Substitutions in a nanobody directed at a Rib/alpha-like domain-containing protein

The target was a bacterial Rib/alpha-like domain-containing protein.

Target sequence: EIKVPVTVGEQPQTDQYDPEAGSIKKPYGEPTTEDEVTNEVTIPGYPEDGEQPTLKVKDPSELPDGNTPGTTEVTVEVTYPDGTKDEIKVPVTVGEQPQTDQYDPEAGSIKKPYGEPTTEDEVTNEVT

Starting nanobody, numbered sequentially along the chain: QVQLVETGGGLVQAGGSLRLSCVASGGTSSINNMGWFRQAPGKERDFVAGIKIRSGTTYYQDSVKGRFTISRDNAKNTVYLQMNSLKPEDTAVYYCKALVLRGGLPYFFDGVWGRGTLVTVSS

None of these binders was made or assayed, so all structures and binding effects are computed predictions.

Step 1. The binder bearing Y107I was predicted to hold the target better than the starting design. In CDR3, tyrosine had packed on target G70 and formed a backbone hydrogen bond with target T71; isoleucine kept only the bond. The pose shifted, and binder T57 and Y59 gained hydrogen bonds to target D65 and the L63 backbone, respectively. Binder K97 lost its salt bridge to target E62, and binder F108 and F109 lost some packing. The benefit may therefore have come from a better seating of CDR2. This variant became the baseline.

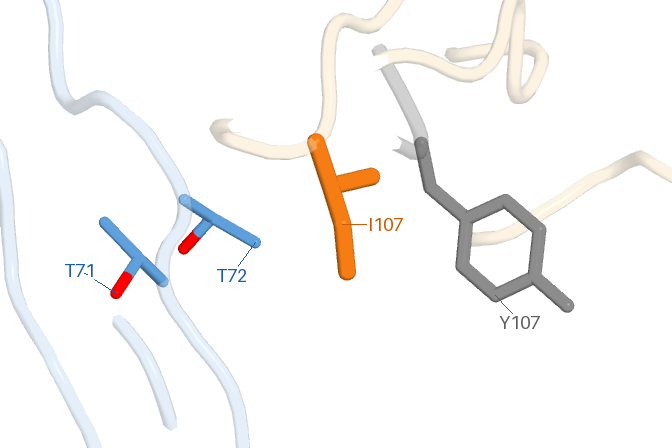
Y107I near target T71 and T72, with the old binder laid onto the new pose, the old side chain gray, the new one orange and target residues blue. Here and below, any dashes link polar atoms that lie close in one sampled model; only those that persist from model to model count as bonds in the text.

Step 2. With F109Y, affinity was expected to fall. This CDR3 phenylalanine had packed on target T72, whereas tyrosine lay against T68 and G70 and hydrogen-bonded to the backbone of P69 and T71. The pose shifted, restoring the salt bridge to target E62 but parting binder S55 and T57 from target D65. Accommodating the hydroxyl may have cost CDR2 more than CDR3 gained, and F109 was retained.

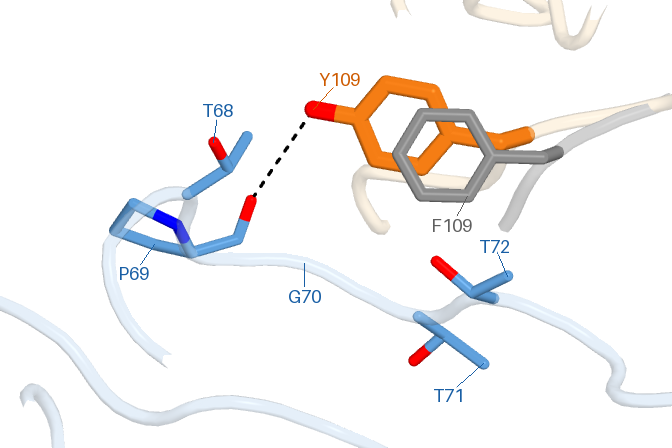
F109Y with target T68 to T72, the old binder laid onto the new pose.

Step 3. The predicted binding outlook for K52F was strongly negative. In CDR2, lysine had hydrogen-bonded to the backbone of target S61 and L63 and packed on D65. A phenyl ring offers neither a donor for backbone carbonyls nor a charge complementary to aspartate, which may explain why no reliable pose emerged. The baseline was unchanged.

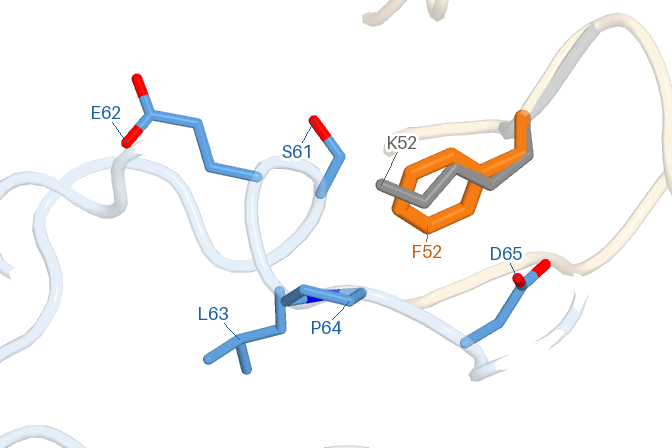
K52F with target S61 to D65, the variant laid onto the earlier pose.

Step 4. When the binder took on G50E, its modelled engagement was severely impaired. This CDR2 glycine had only grazed target S61, and the variant could not be placed with confidence. Glutamate probably brought unwelcome bulk and negative charge toward a target segment carrying D59 and E62. Glycine stayed.

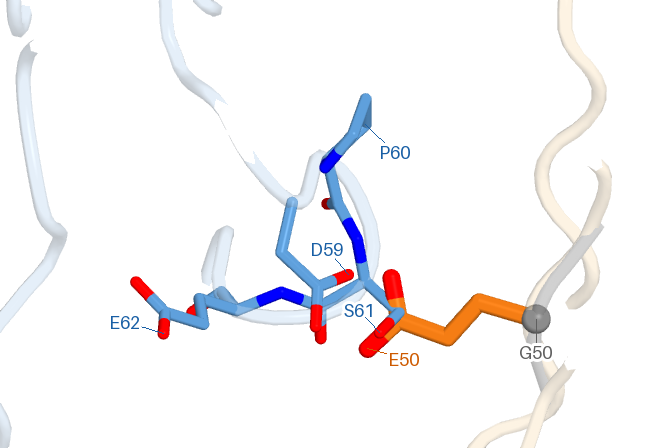
G50E with target D59 to E62, the variant laid onto the earlier pose.

Step 5. The S55Y variant was predicted to bind more tightly than the baseline. Serine, in CDR2, had hydrogen-bonded to target D65, while tyrosine packed on N67 in the same target loop. A broad ring lying against the asparagine apparently offered more than the small polar contact it replaced. The baseline now carried Y107I+S55Y.

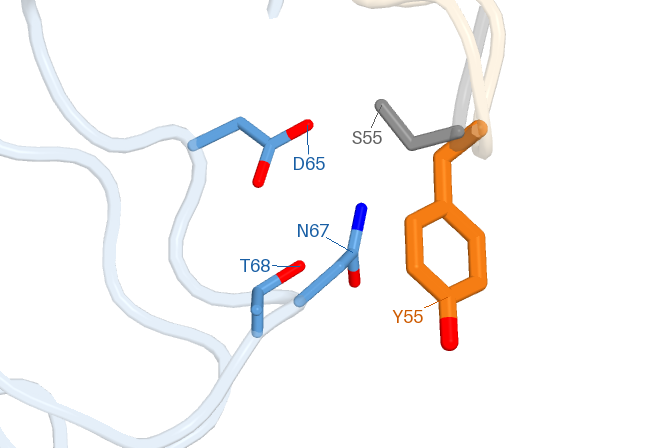
S55Y with target D65, N67 and T68, the old binder laid onto the new pose.

Step 6. The binder bearing K52F, now on the new baseline, was predicted to bind far worse. Once more, removing the lysine that bonded to the backbone of target S61 and L63 left no dependable pose. Binder Y55 evidently could not compensate, and the substitution was discarded.

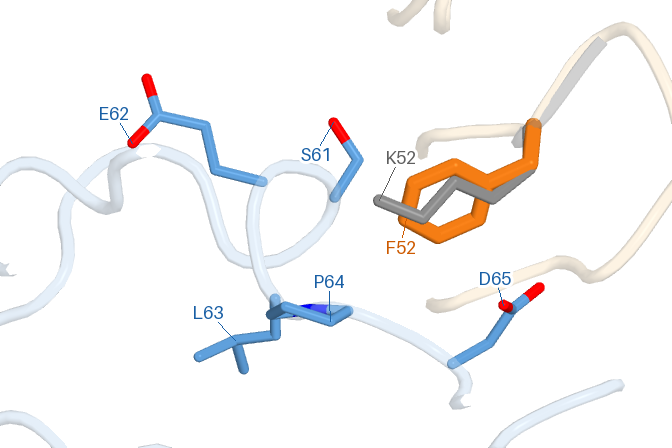
K52F beside target S61 to D65, the variant laid onto the earlier pose.

Step 7. With T58L, affinity was expected to hold roughly steady. Neither threonine nor leucine at this CDR2 position made a lasting contact with the target. A salt bridge appeared elsewhere, between binder D46 and target K56, without an evident net benefit. The baseline kept its threonine.

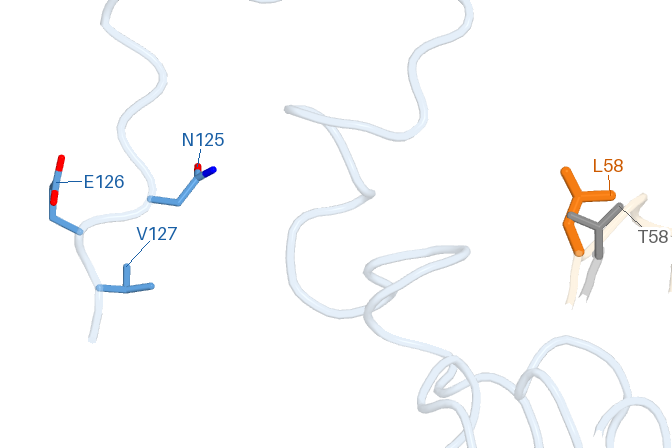
T58L with target N125, E126 and V127.

Step 8. The computed outlook for K97Y was strongly negative. This CDR3 lysine had formed a salt bridge with target D59. The variant adopted a different pose, in which tyrosine packed on target Y103 and hydrogen-bonded to its backbone. The charge pair had probably helped fix the binder at its original site, and K97 was retained.

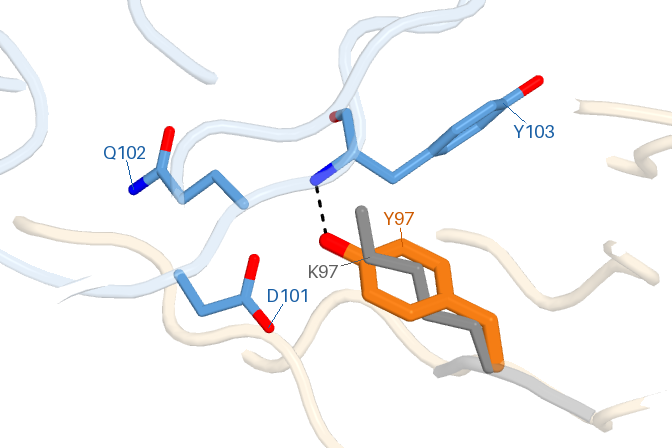
K97Y with target D101, Q102 and Y103, the old binder laid onto the new pose.

Step 9. When the binder took on T58V, its predicted engagement was largely preserved. Valine, like threonine, had no stable partner on the target. The pose shifted, with binder P106 packing on target T71 and binder I107 making a backbone hydrogen bond to it. Position 58 thus seemed to tolerate aliphatic side chains without profiting from them, and the baseline stood.

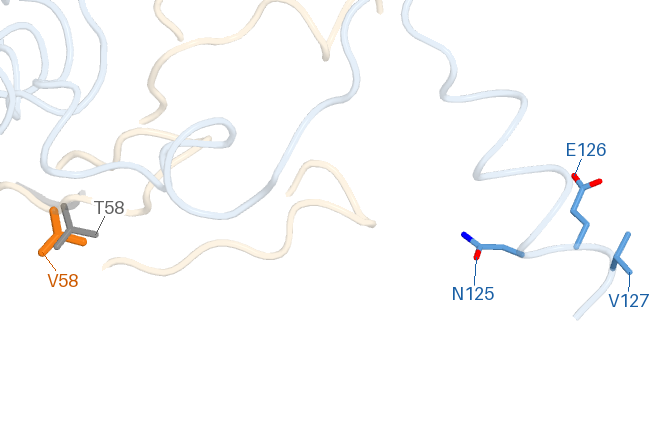
T58V with target N125, E126 and V127.

Step 10. The Y55N variant was predicted to bind far less tightly than the baseline. The ring that had packed on target N67 was gone, and no convincing pose was found. Lost packing may have contributed, but the contacts did not explain why asparagine fared so poorly where the small, polar serine had been workable. Y55 was kept.

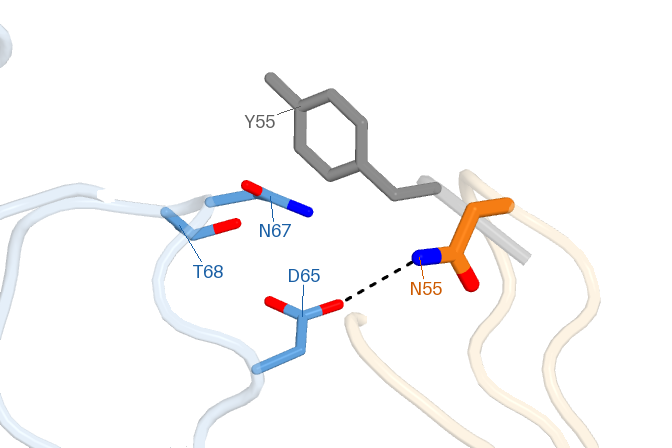
Y55N with target D65, N67 and T68.

Step 11. The binder bearing Y59N was predicted to attach far more weakly. This CDR2 tyrosine had packed on P60 and S61 in a short target helix and hydrogen-bonded to the backbone of target L63. Asparagine is also polar, but was probably too short to do both jobs, and the variant had no reliable placement. It was not carried forward.

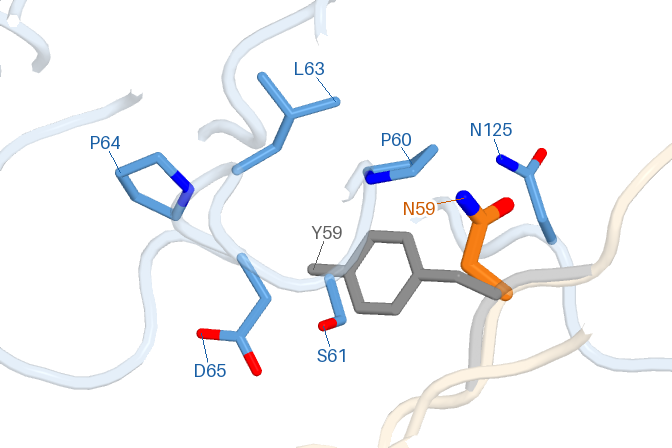
Y59N with target P60, S61, L63 to D65 and N125, the variant laid onto the earlier pose.

Step 12. With L99F, affinity was expected to drop sharply. Leucine, in CDR3, had packed on target E62, and phenylalanine yielded no trustworthy pose. Since both are hydrophobic, the likelier problem was shape, with the larger, rigid ring fitting poorly against the target helix. L99 remained.

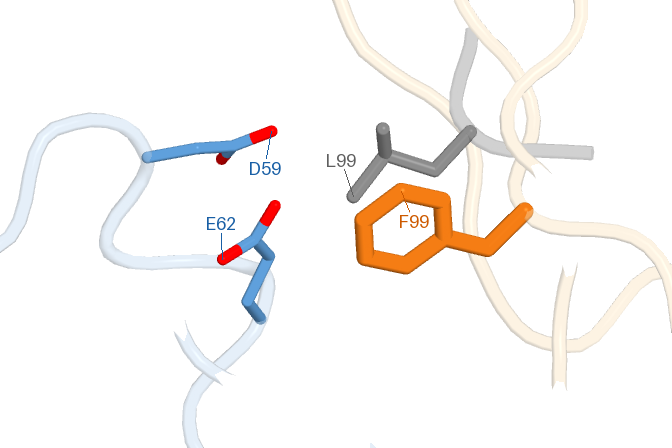
L99F with target D59 and E62.

Step 13. The modelled outlook for Y55L was strongly negative. Leucine packed on target D65 instead of N67, and the pose shifted. Binder R54 took over the packing on target N67, while binder K97 and F108 regained target E62 and T71, respectively. However, binder T57 lost target D65, and binder Y59 lost its bond to the target L63 backbone. Hydrophobicity alone apparently could not replace the tyrosine, which stayed.

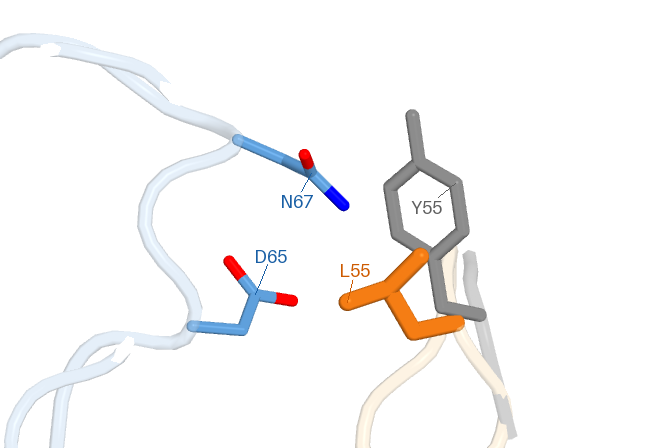
Y55L with target D65 and N67, the old binder laid onto the new pose.

Step 14. When the binder took on Y59L, its predicted engagement was greatly impaired, and no pose could be assigned with confidence. Leucine might in principle pack on target P60 and S61, but it has no hydroxyl for the backbone of target L63. Together with the asparagine result, this suggested a need for both a ring and a polar tip. The baseline was unchanged.

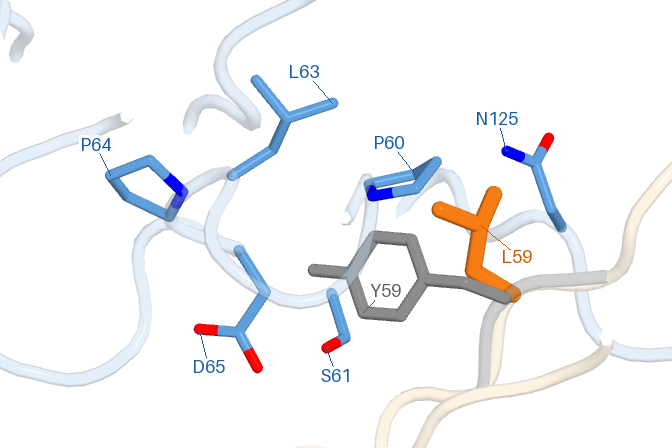
Y59L with target P60, S61, L63 to D65 and N125, the variant laid onto the earlier pose.

Step 15. The I51L variant was predicted to bind about as well as the baseline. Both isomers made only marginal contact with target S61 from CDR2, so the exchange probably mattered little to the interface. Binder D46 gained a salt bridge to target K56 and binder P106 packed on target T71, with no clear advantage. Isoleucine was retained.

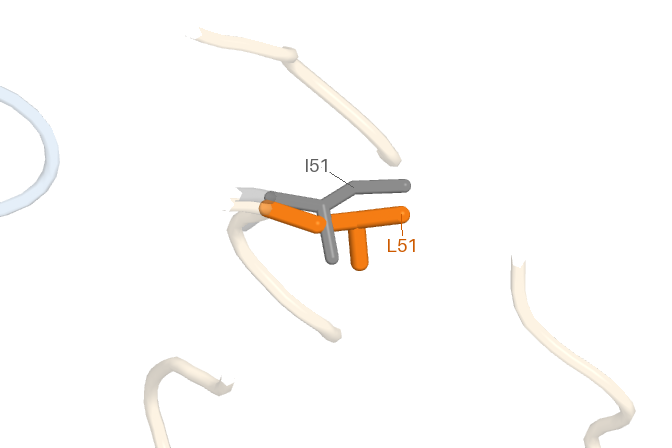
I51L, with no target residue close enough to be drawn.

Step 16. The binder bearing K52N was predicted to hold the target far less well. Asparagine hydrogen-bonded to target D65 but lacked lysine's bonds to the backbone of target S61 and L63. The pose shifted, and binder N33 also lost its hydrogen bond to target S61. A short, neutral donor thus seemed insufficient, and lysine was kept.

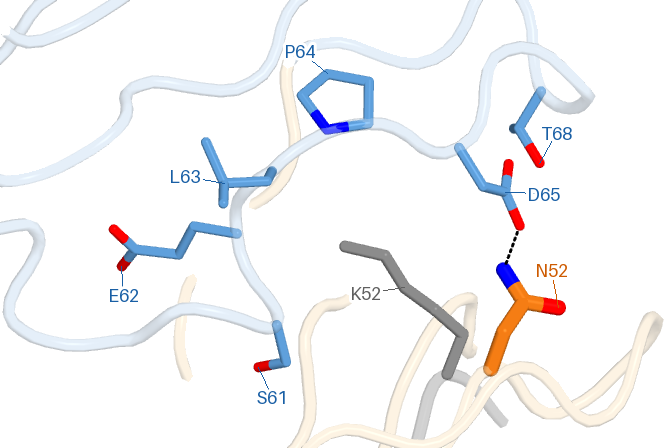
K52N with target S61 to D65 and T68.

Step 17. With Y59S, affinity was expected to fall steeply, and the variant found no credible pose. Serine retained a hydroxyl, but without the ring it presumably could neither cover target P60 and S61 nor reach the backbone of target L63. Tyrosine remained in the baseline.

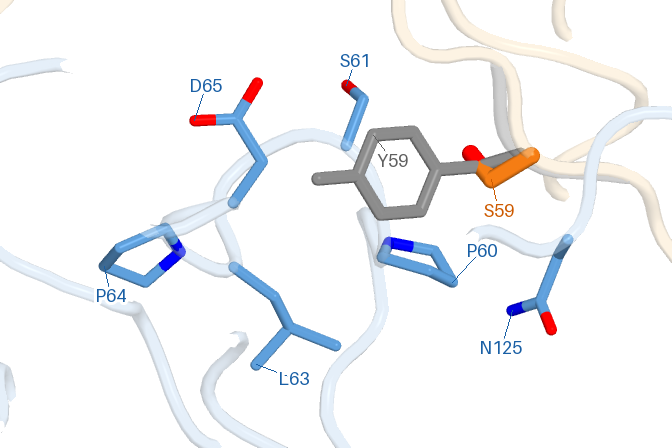
Y59S with target P60, S61, L63 to D65 and N125, the variant laid onto the earlier pose.

Step 18. The predicted outlook for K52H was strongly negative, with no well-defined pose. Histidine can donate hydrogen bonds, but it is shorter and stiffer than lysine and mostly uncharged at neutral pH. As with phenylalanine and asparagine, the likely deficit was a long, charged side chain able to reach the backbone of target S61 and L63 beside D65. The substitution was not adopted.

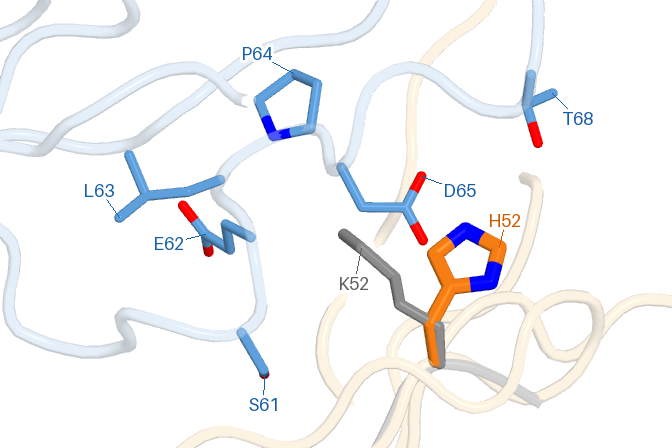
K52H with target S61 to D65 and T68, the variant laid onto the earlier pose.

The best design overall carried Y107I+S55Y. It was predicted to bind far better than the starting nanobody, although its modelled interface was only moderately confident.

Final sequence: QVQLVETGGGLVQAGGSLRLSCVASGGTSSINNMGWFRQAPGKERDFVAGIKIRYGTTYYQDSVKGRFTISRDNAKNTVYLQMNSLKPEDTAVYYCKALVLRGGLPIFFDGVWGRGTLVTVSS

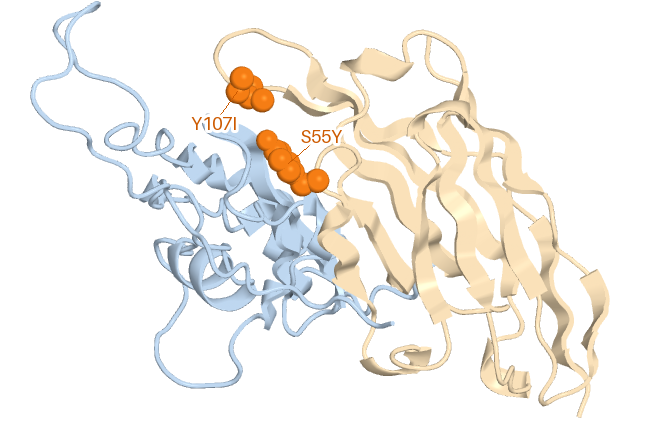
The whole final complex, with the target pale blue, the binder pale orange and the side chains that differ from the start as orange spheres.

The predictions favored a binder that gripped the acidic target stretch from D59 to N67. Binder position 52 called for lysine, bonding to the backbone of target S61 and L63, and position 97 for lysine paired with target D59. Tyrosine was preferred at binder position 59, over target P60 and S61, and at position 55, against target N67. Binder L99 supplied aliphatic packing on target E62, while binder N33 and T57 hydrogen-bonded to target S61 and D65, respectively. On the target strand at T71 and T72, the models favored isoleucine at binder position 107 and phenylalanine at 109 over tyrosine at either.

The predictions argued against replacing either lysine, shortening either CDR2 tyrosine, placing glutamate at binder position 50 or putting a ring at position 99. Binder positions 51 and 58 accepted the aliphatic substitutions tried but gained nothing from them. Shifted poses that won contacts elsewhere while loosening the hold of CDR2 on target L63 or D65 were consistently disfavored.